Biochemist: The target is the phosphocarrier protein HPr from Neisseria meningitidis: MLKQSIEIINKLGLHARASNKFTQTASQFKSEVWVTKNDSRVNGKSIMGLMMLAAAKGTVIELETDGADEAEAMRALTDLINGYFGEGE

The starting design is a 92-residue minibinder: SDELIKELVEDIRELTEAQLREMWEDLRKKLGEEFLDAADAALEKYVGAPVVKRVKEAVKVVKKFEPGFSDELALVIAAVMVVIYEVLIRPQ

Modelled complex:
């Protein structure tokens, strides 16, 4: 299992389209993916779960990946976040 | 603000019907059938009202059922319910 803190940097945060891209990326991997904000831990493969975090720009979340491909999953998800969910801002 | 509500709704409207159905099922599991029934009743009452009004009325339902939810979370759930209602429940 891997854990990593990362800051949400895109303008709209974990809004519907960003949450969708996150779940699409996470679902490429067999690993479990969990996202925590404060005390709220949600399934990283659930759009509604991610949106319910209400994570805005500047929010630090904790990513967890657990499985045979956990390193690849963590790298893909951190690259997505650091790339502004492909939104350019 | 009213502009934020509009942006949130437009963002959710870009999701597919299948994704909205999955989100609807998640909300049923987390908040229960009574919440969904109350939200649908409120949205039916305000059919034809501006989207900002419909979201604000749905926020009242969320806060009634989950008074401990933050204003941000209640707003997100309310906006999701408005889009689910217009796409899945009363698509016209």
């Amino acid at each position: 299992m891997l854990k990593q803190s990362i800051e949400i940097i895109n303008k709209l945060g974990l809004h519907a389209r960003a949450s969708n891209k996150f779940t699409q990326t996470a679902s490429q991997f067999k690993s479990e993916v969990w996202v925590t904000k404060n005390d709220s831990r949600v399934n990283g493969k659930s759009i509604m779960g991610l949106m319910m975090l209400a994570a805005a720009k500047g929010t630090v979340i904790e990513l967890e990946t657990d499985g045979a491909d956990e390193a690849e999953a963590m790298r893909a998800l951190t690259d997505l976040i650091n790339g502004y969910f492909g939104e350019g801002e | 603000s009213d502009e934020l509500i509009k942006e949130l709704v437009e963002d959710i409207r870009e999701l597919t019907e299948a994704q909205l159905r999955e989100m609807w099922e998640d909300l049923r599991k987390k908040l229960g059938e009574e919440f969904l029934d109350a939200a649908d009743a409120a949205l039916e009452k305000y059919v034809g009202a501006p989207v900002v009004k419909r979201v604000k009325e749905a926020v009242k339902v969320v806060k009634k059922f989950e008074p401990g939810f933050s204003d941000e979370l209640a707003l997100v759930i309310a906006a999701v319910m408005v889009v689910i209602y217009e796409v899945l429940i009363r698509p016209q």

How does it sit on HPr?

Structural biologist: All the structures and outcomes here are computed predictions, not measurements. The binder mainly uses helices 1, 2 and 5. Its Ile12, Met23, Leu27, Leu73, Val76 and Val80 cover a hydrophobic patch formed by target Ile47, Met48, Met51 and Met52. Alongside, binder Asp11 forms a salt bridge with target Arg17, binder Leu15 and Gln19 meet target Asn20, and binder Asp26 hydrogen-bonds to target Ser46.

Biochemist: What happens when the binder takes the mutations Trp24Arg + Lys53Glu?

Structural biologist: Predicted binding is about the same. Position 24 in helix 2 and position 53 in helix 4 make no lasting contact with HPr before or after, which may be why such different side chains are tolerated. The starting design remains the running best.

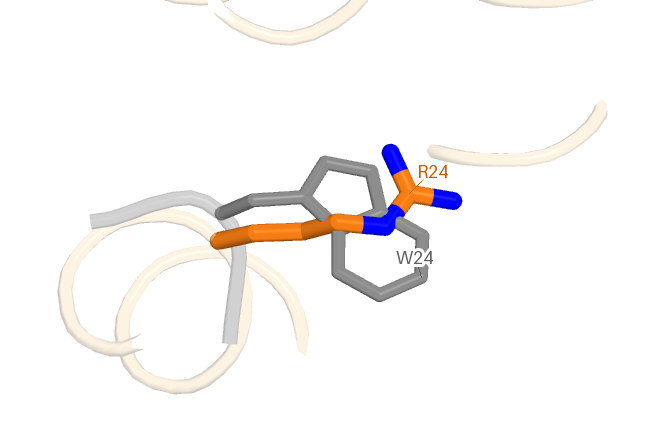
Trp24Arg, with the old side chain gray and the new one orange; target residues, blue in close-ups, are too distant to appear. Throughout, dashed lines are the polar contacts of just the one model drawn; the discussion ignores those that don't recur across predictions.

Biochemist: How does Ile12Val + Met23Ala fare?

Structural biologist: It comes out far behind in the prediction and is dropped. Binder Ile12 originally rests against target Met51, and binder Met23 against target Ile47 and Met48. With both shortened, the binder cannot be placed reliably. Lost hydrophobic packing is a likely cause, though neither mutation is isolated.

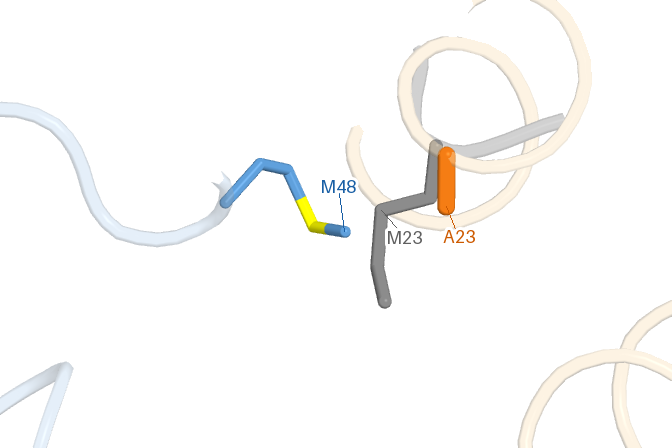
Met23Ala near target Met48, with the old binder overlaid on the new pose.

Biochemist: And Leu36Val + Val59Ala?

Structural biologist: Expected affinity hardly moves, so the running best stands. Neither position, in helices 3 and 4, engages HPr in either form. Elsewhere, target Met52 trades its contact with binder Lys30 for one with binder Phe69.

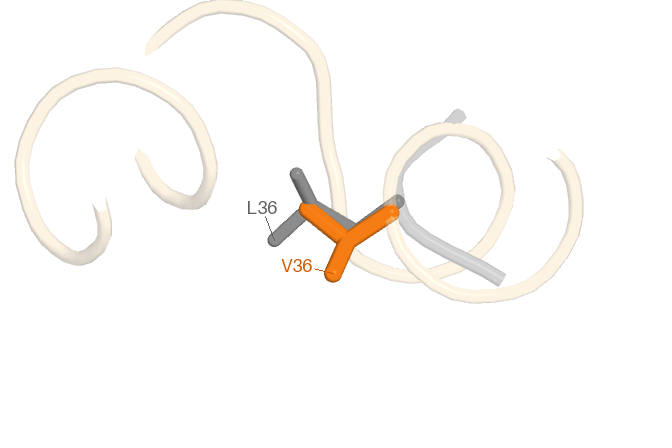
Leu36Val, with no target residue near enough to show.

Biochemist: What about Ile12Leu + Ile77Met?

Structural biologist: This pair is predicted to impair binding severely and is set aside. In the running best, binder Ile12 contacts target Met51, while Ile77 in binder helix 5 only grazes target Met48 and Met52. The candidate has no dependable binding orientation. Both replacements are hydrophobic, suggesting that shape matters at one or both sites.

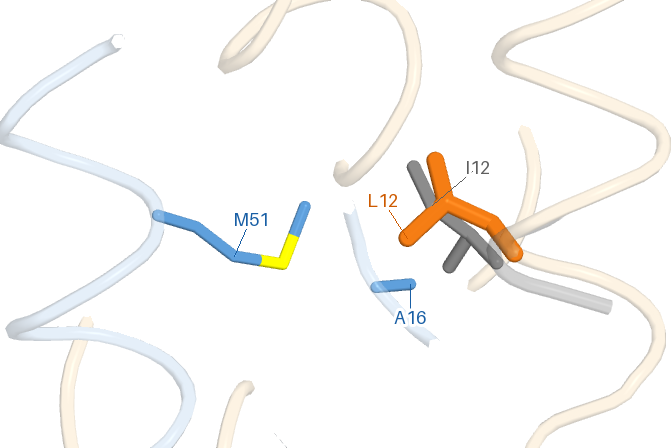
Ile12Leu beside target Ala16 and Met51.

Biochemist: What does Leu8Asn + Trp24Arg do?

Structural biologist: It is expected to enhance affinity and becomes the running best. Neither position 8 in helix 1 nor position 24 touches HPr consistently, before or after, so the contacts don't explain the gain. Trp24Arg also appears in an earlier neutral pair, but neither mutation is seen alone.

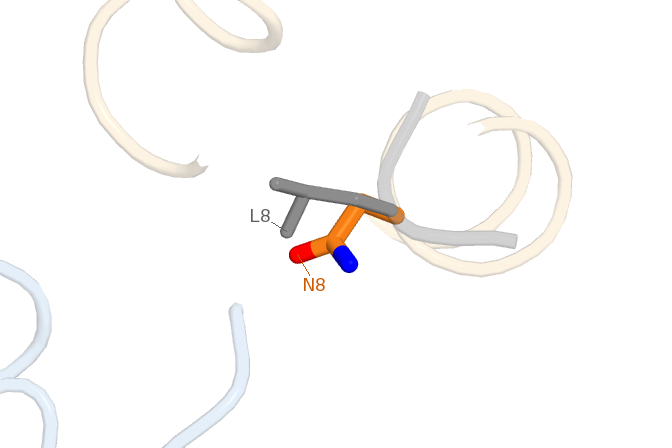
Leu8Asn, with no target residue within drawing range.

Biochemist: On that background, what about Val76Ile?

Structural biologist: Predicted binding is stronger, and the mutation is carried forward. In binder helix 5, valine lies against target Met51; isoleucine keeps that contact and also reaches Ala54 in a target loop. Its extra carbon plausibly fills space at the edge of the hydrophobic patch while preserving valine's branching.

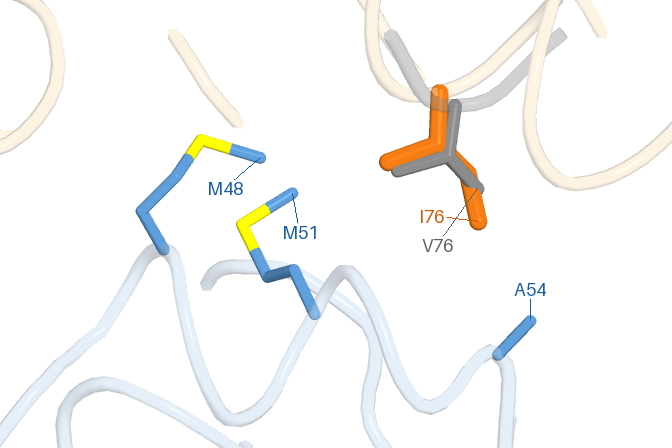
Val76Ile with target Met48, Met51 and Ala54.

Biochemist: How does Asp26Tyr + Leu27Gln + Glu72Phe compare?

Structural biologist: It is expected to reduce affinity greatly and is not kept. In binder helix 2, Tyr26 gives up the hydrogen bond to target Ser46 and spreads from target Met48 onto Gly49 and Met52. Binder Phe72 keeps target Ala54 and adds Ala56, but binder Gln19 and Met23 lose target Ile47. Binder Gln27 still meets target Met48, now setting a polar amide against a greasy side chain. That could be costly, though the three effects cannot be separated.

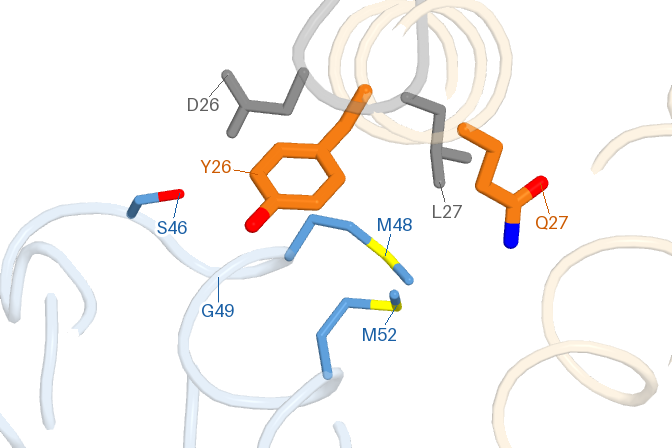
Asp26Tyr and Leu27Gln with target Ser46, Met48, Gly49 and Met52.

Biochemist: What comes of Leu15Thr + Val80His?

Structural biologist: Predicted binding is much weaker, so the running best stays. Leu15, in a binder loop, leans on target Asn20 and Ile47, and binder Val80 on target Met48. The candidate sits differently: its Thr15 hydrogen-bonds to target Gln24, while its His80 hydrogen-bonds to target Asn20 and touches Ile47. The new polar bonds apparently fail to compensate for the original nonpolar fit.

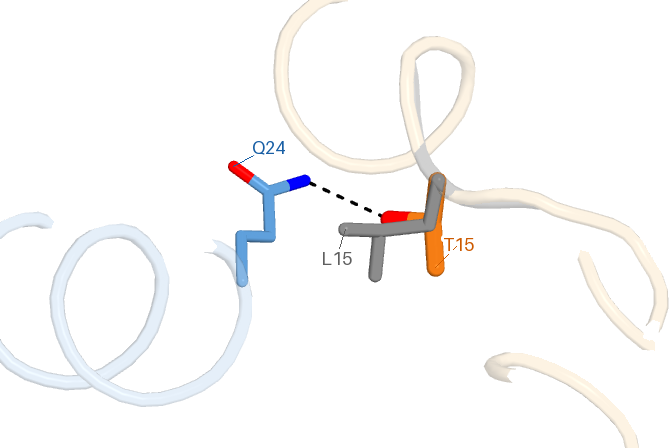
Leu15Thr near target Gln24, with the old binder overlaid on the new pose.

Biochemist: And Asp11Met alone?

Structural biologist: It comes out about level in the prediction and is not adopted. Asp11, in binder helix 1, hydrogen-bonds to target His15 and the backbone of target Ala16 and Arg17. Methionine loses those bonds but lies against target His15 and Arg17, so packing may offset the loss. Binder Ile76 also slips off target Ala54.

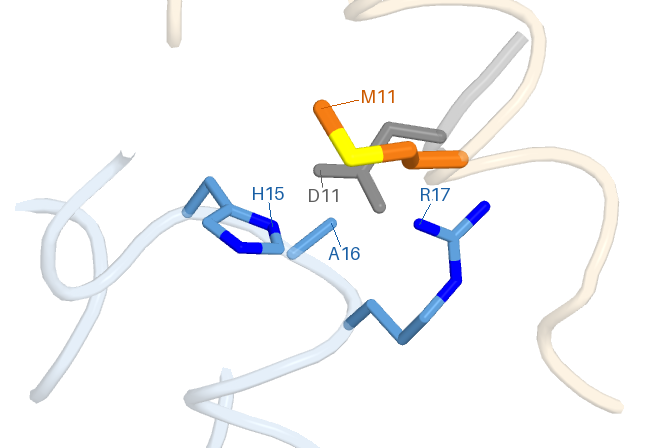
Asp11Met beside target His15, Ala16 and Arg17.

Biochemist: How about Glu7Lys + Ala79Gln?

Structural biologist: The pair is predicted to improve binding and joins the running best. Binder Glu7 has no stable partner on HPr, whereas Lys7 reaches target Leu12, although it also brings positive charge near target Arg17. Position 79 stays out of contact. Binder Ile12 gains target Ala16 and binder Val80 gains target Met51, while binder Asp11 loses packing against target His15 and Ala16. The added nonpolar contacts may outweigh the repulsion, but neither mutation can take sole credit.

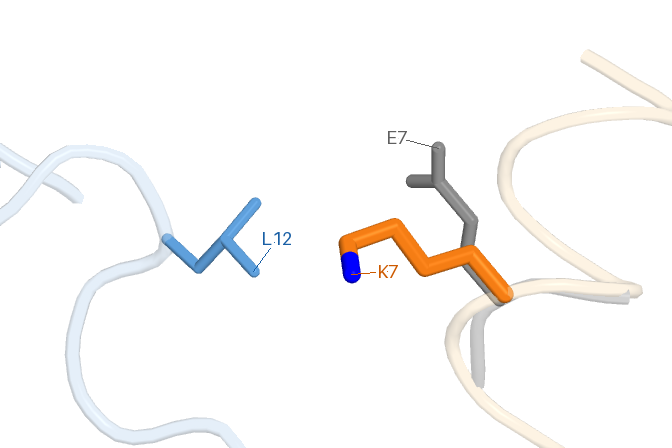
Glu7Lys beside target Leu12.

Biochemist: What is the result for Asp11Val + Leu15Trp + Ile77Gln?

Structural biologist: This candidate falls far behind in the prediction and is discarded. Beforehand, binder Asp11 bonds to target His15 and Arg17, binder Leu15 contacts target Asn20 and Ile47, and binder Ile77 skims target Met48 and Met52. Afterwards, no trustworthy placement emerges. The lost charge, the bulky tryptophan or an amide beside the methionines could each contribute.

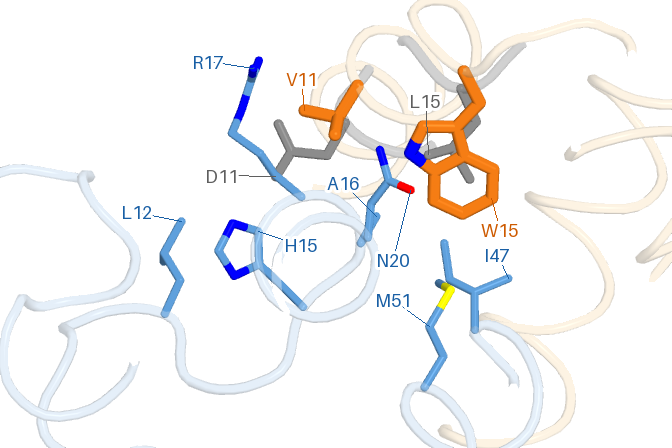
Leu15Trp and Asp11Val with target Leu12, His15, Ala16, Arg17, Asn20, Ile47 and Met51.

Biochemist: What does Ile12Trp do by itself?

Structural biologist: It is expected to reduce affinity sharply, so isoleucine stays. Tryptophan touches the same target residues, Ala16 and Met51, but binder Lys7 leaves target Leu12 and Arg17, and binder Asp11 loses its hydrogen bond to target His15. The large ring probably disturbs the seating of binder helix 1.

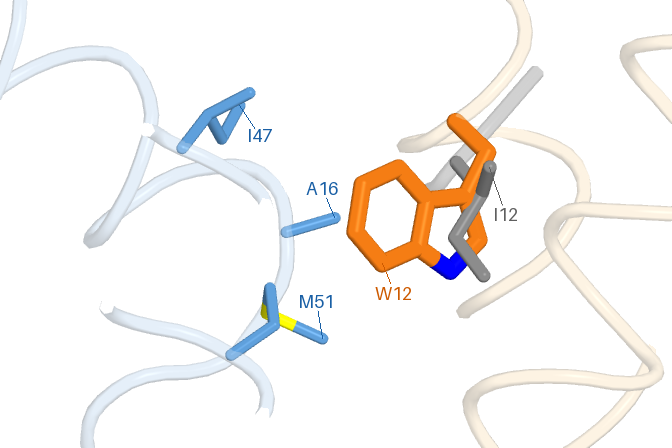
Ile12Trp with target Ala16, Ile47 and Met51.

Biochemist: And Ala42Val + Leu75Glu?

Structural biologist: Predicted binding is essentially unchanged, and the running best holds. These positions, in helices 3 and 5, have no persistent contact with HPr in either version. Elsewhere, binder Phe69 picks up target Met52, while binder Lys7 and Asp11 lose their respective links to target Leu12 and His15.

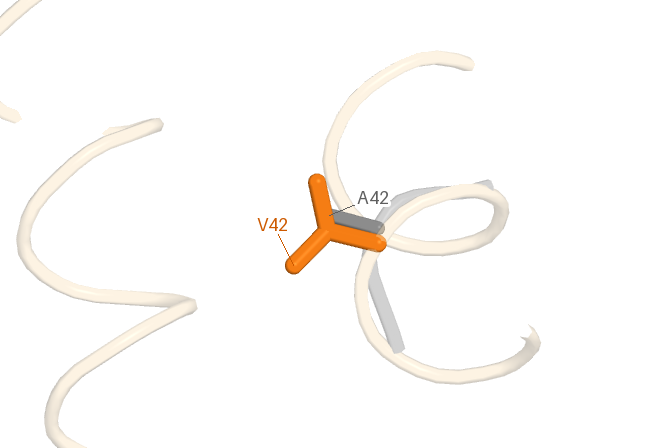
Ala42Val, with no target residue close enough to appear.

Biochemist: How does Asp26Tyr + Pro50Glu + Pro91Lys fare?

Structural biologist: It comes out slightly ahead in the prediction, and all three mutations are kept. Binder Tyr26 again exchanges the hydrogen bond to target Ser46 for broader coverage of target Met48, Gly49 and Met52, and binder Ile77 now settles against that same Met52. Binder loop positions 50 and 91 remain out of contact. Aromatic rings suit methionine surfaces, which may explain the small gain, but tyrosine is not isolated here. It does suggest that the earlier setback with Asp26Tyr depends on the accompanying mutations or the background.

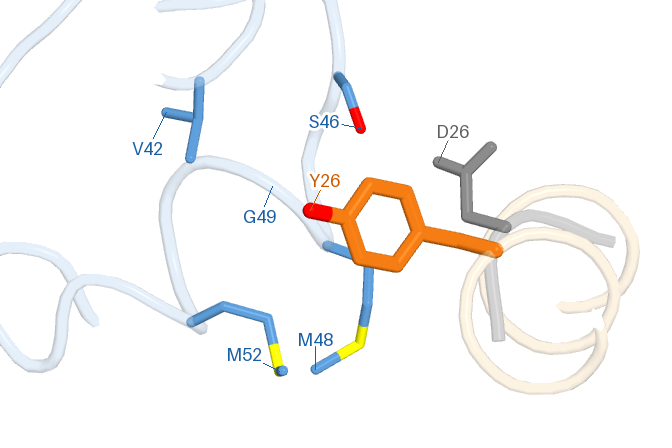
Asp26Tyr with target Val42, Ser46, Met48, Gly49 and Met52.

Biochemist: What about Leu15Ser?

Structural biologist: Predicted binding is weaker, so leucine is retained. Binder Leu15 rests on target Asn20, whereas the small, polar serine finds no regular partner. Binder Asp11 regains backbone hydrogen bonds to target Ala16 and Arg17, and binder Lys7 moves away from that arginine, but these seem insufficient to replace leucine's packing.

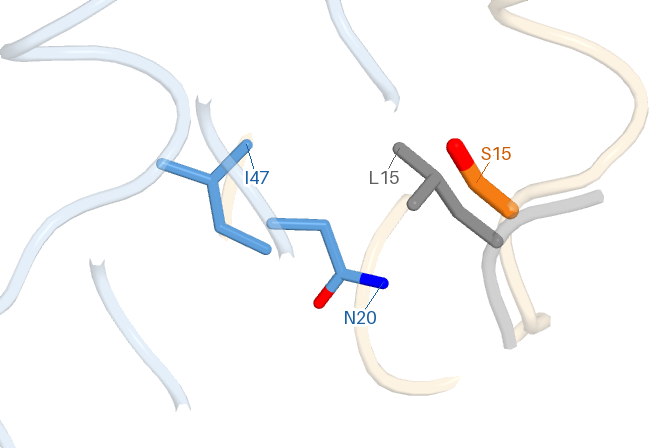
Leu15Ser near target Asn20 and Ile47.

Biochemist: And Asp11Val + Leu15Asn + Gln19Asp?

Structural biologist: Together they are predicted to impair binding heavily and are not kept. Binder Val11 touches target Ala16 and Arg17 but cannot form the salt bridge. Binder Asp19 keeps target Ile47 but loses the hydrogen bond to target Asn20, which bonds to binder Asn15 instead. Binder Val80 also loses target Met51. Both polar and nonpolar losses may matter, and no single mutation can be blamed.

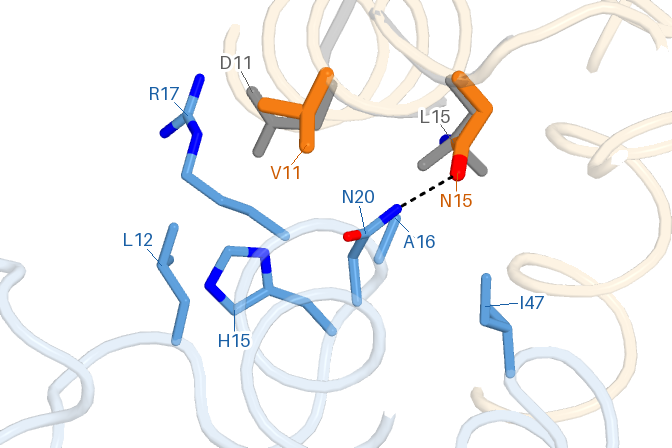
Asp11Val and Leu15Asn with target Leu12, His15, Ala16, Arg17, Asn20 and Ile47.

Biochemist: Which design is best overall?

Structural biologist: The one carrying Glu7Lys + Leu8Asn + Trp24Arg + Asp26Tyr + Pro50Glu + Val76Ile + Ala79Gln + Pro91Lys. Its predicted binding is far stronger than the starting design's, and its interface is modelled with confidence. Its sequence is: SDELIKKNVEDIRELTEAQLREMREYLRKKLGEEFLDAADAALEKYVGAEVVKRVKEAVKVVKKFEPGFSDELALIIAQVMVVIYEVLIRKQ

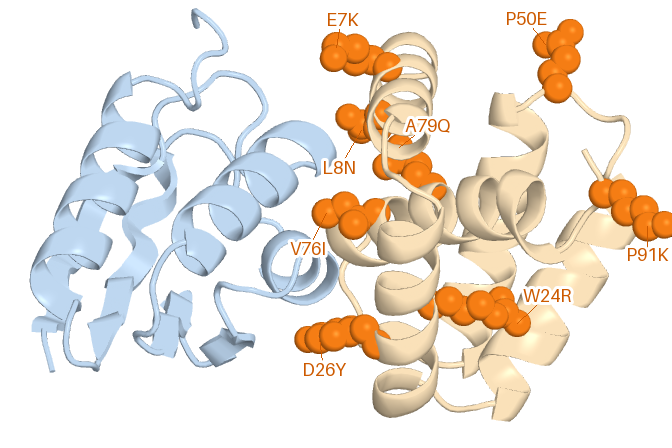
The whole final complex, with the target pale blue, the binder pale orange and side chains that differ from the start as orange spheres.

Biochemist: So what does this target want from a binder?

Structural biologist: The predictions favor well-fitted hydrophobic cover over target Ile47, Met48, Met51 and Met52, supplied by binder Met23, Leu27, Leu73, Ile76, Ile77 and Val80. Isoleucine at 76 is the only gain traced to a single mutation; tyrosine at 26 extends the cover, with less certain benefit. They also favor medium-sized aliphatic residues nearby: binder Ile12 against target Ala16, and binder Leu15 against target Asn20.

At the polar edge, the favored design has binder Gln19 hydrogen-bonding to target Asn20 and binder Asp11 and Glu14 pairing with target Arg17, although methionine is tolerated at 11. The predictions argue against tryptophan at binder position 12 and serine at 15. Less directly, since those mutations come in groups, they discourage trimming binder Ile12 and Met23, combining Ile12Leu with Ile77Met, or placing polar side chains at binder positions 27, 77 and 80, which face the target's methionines.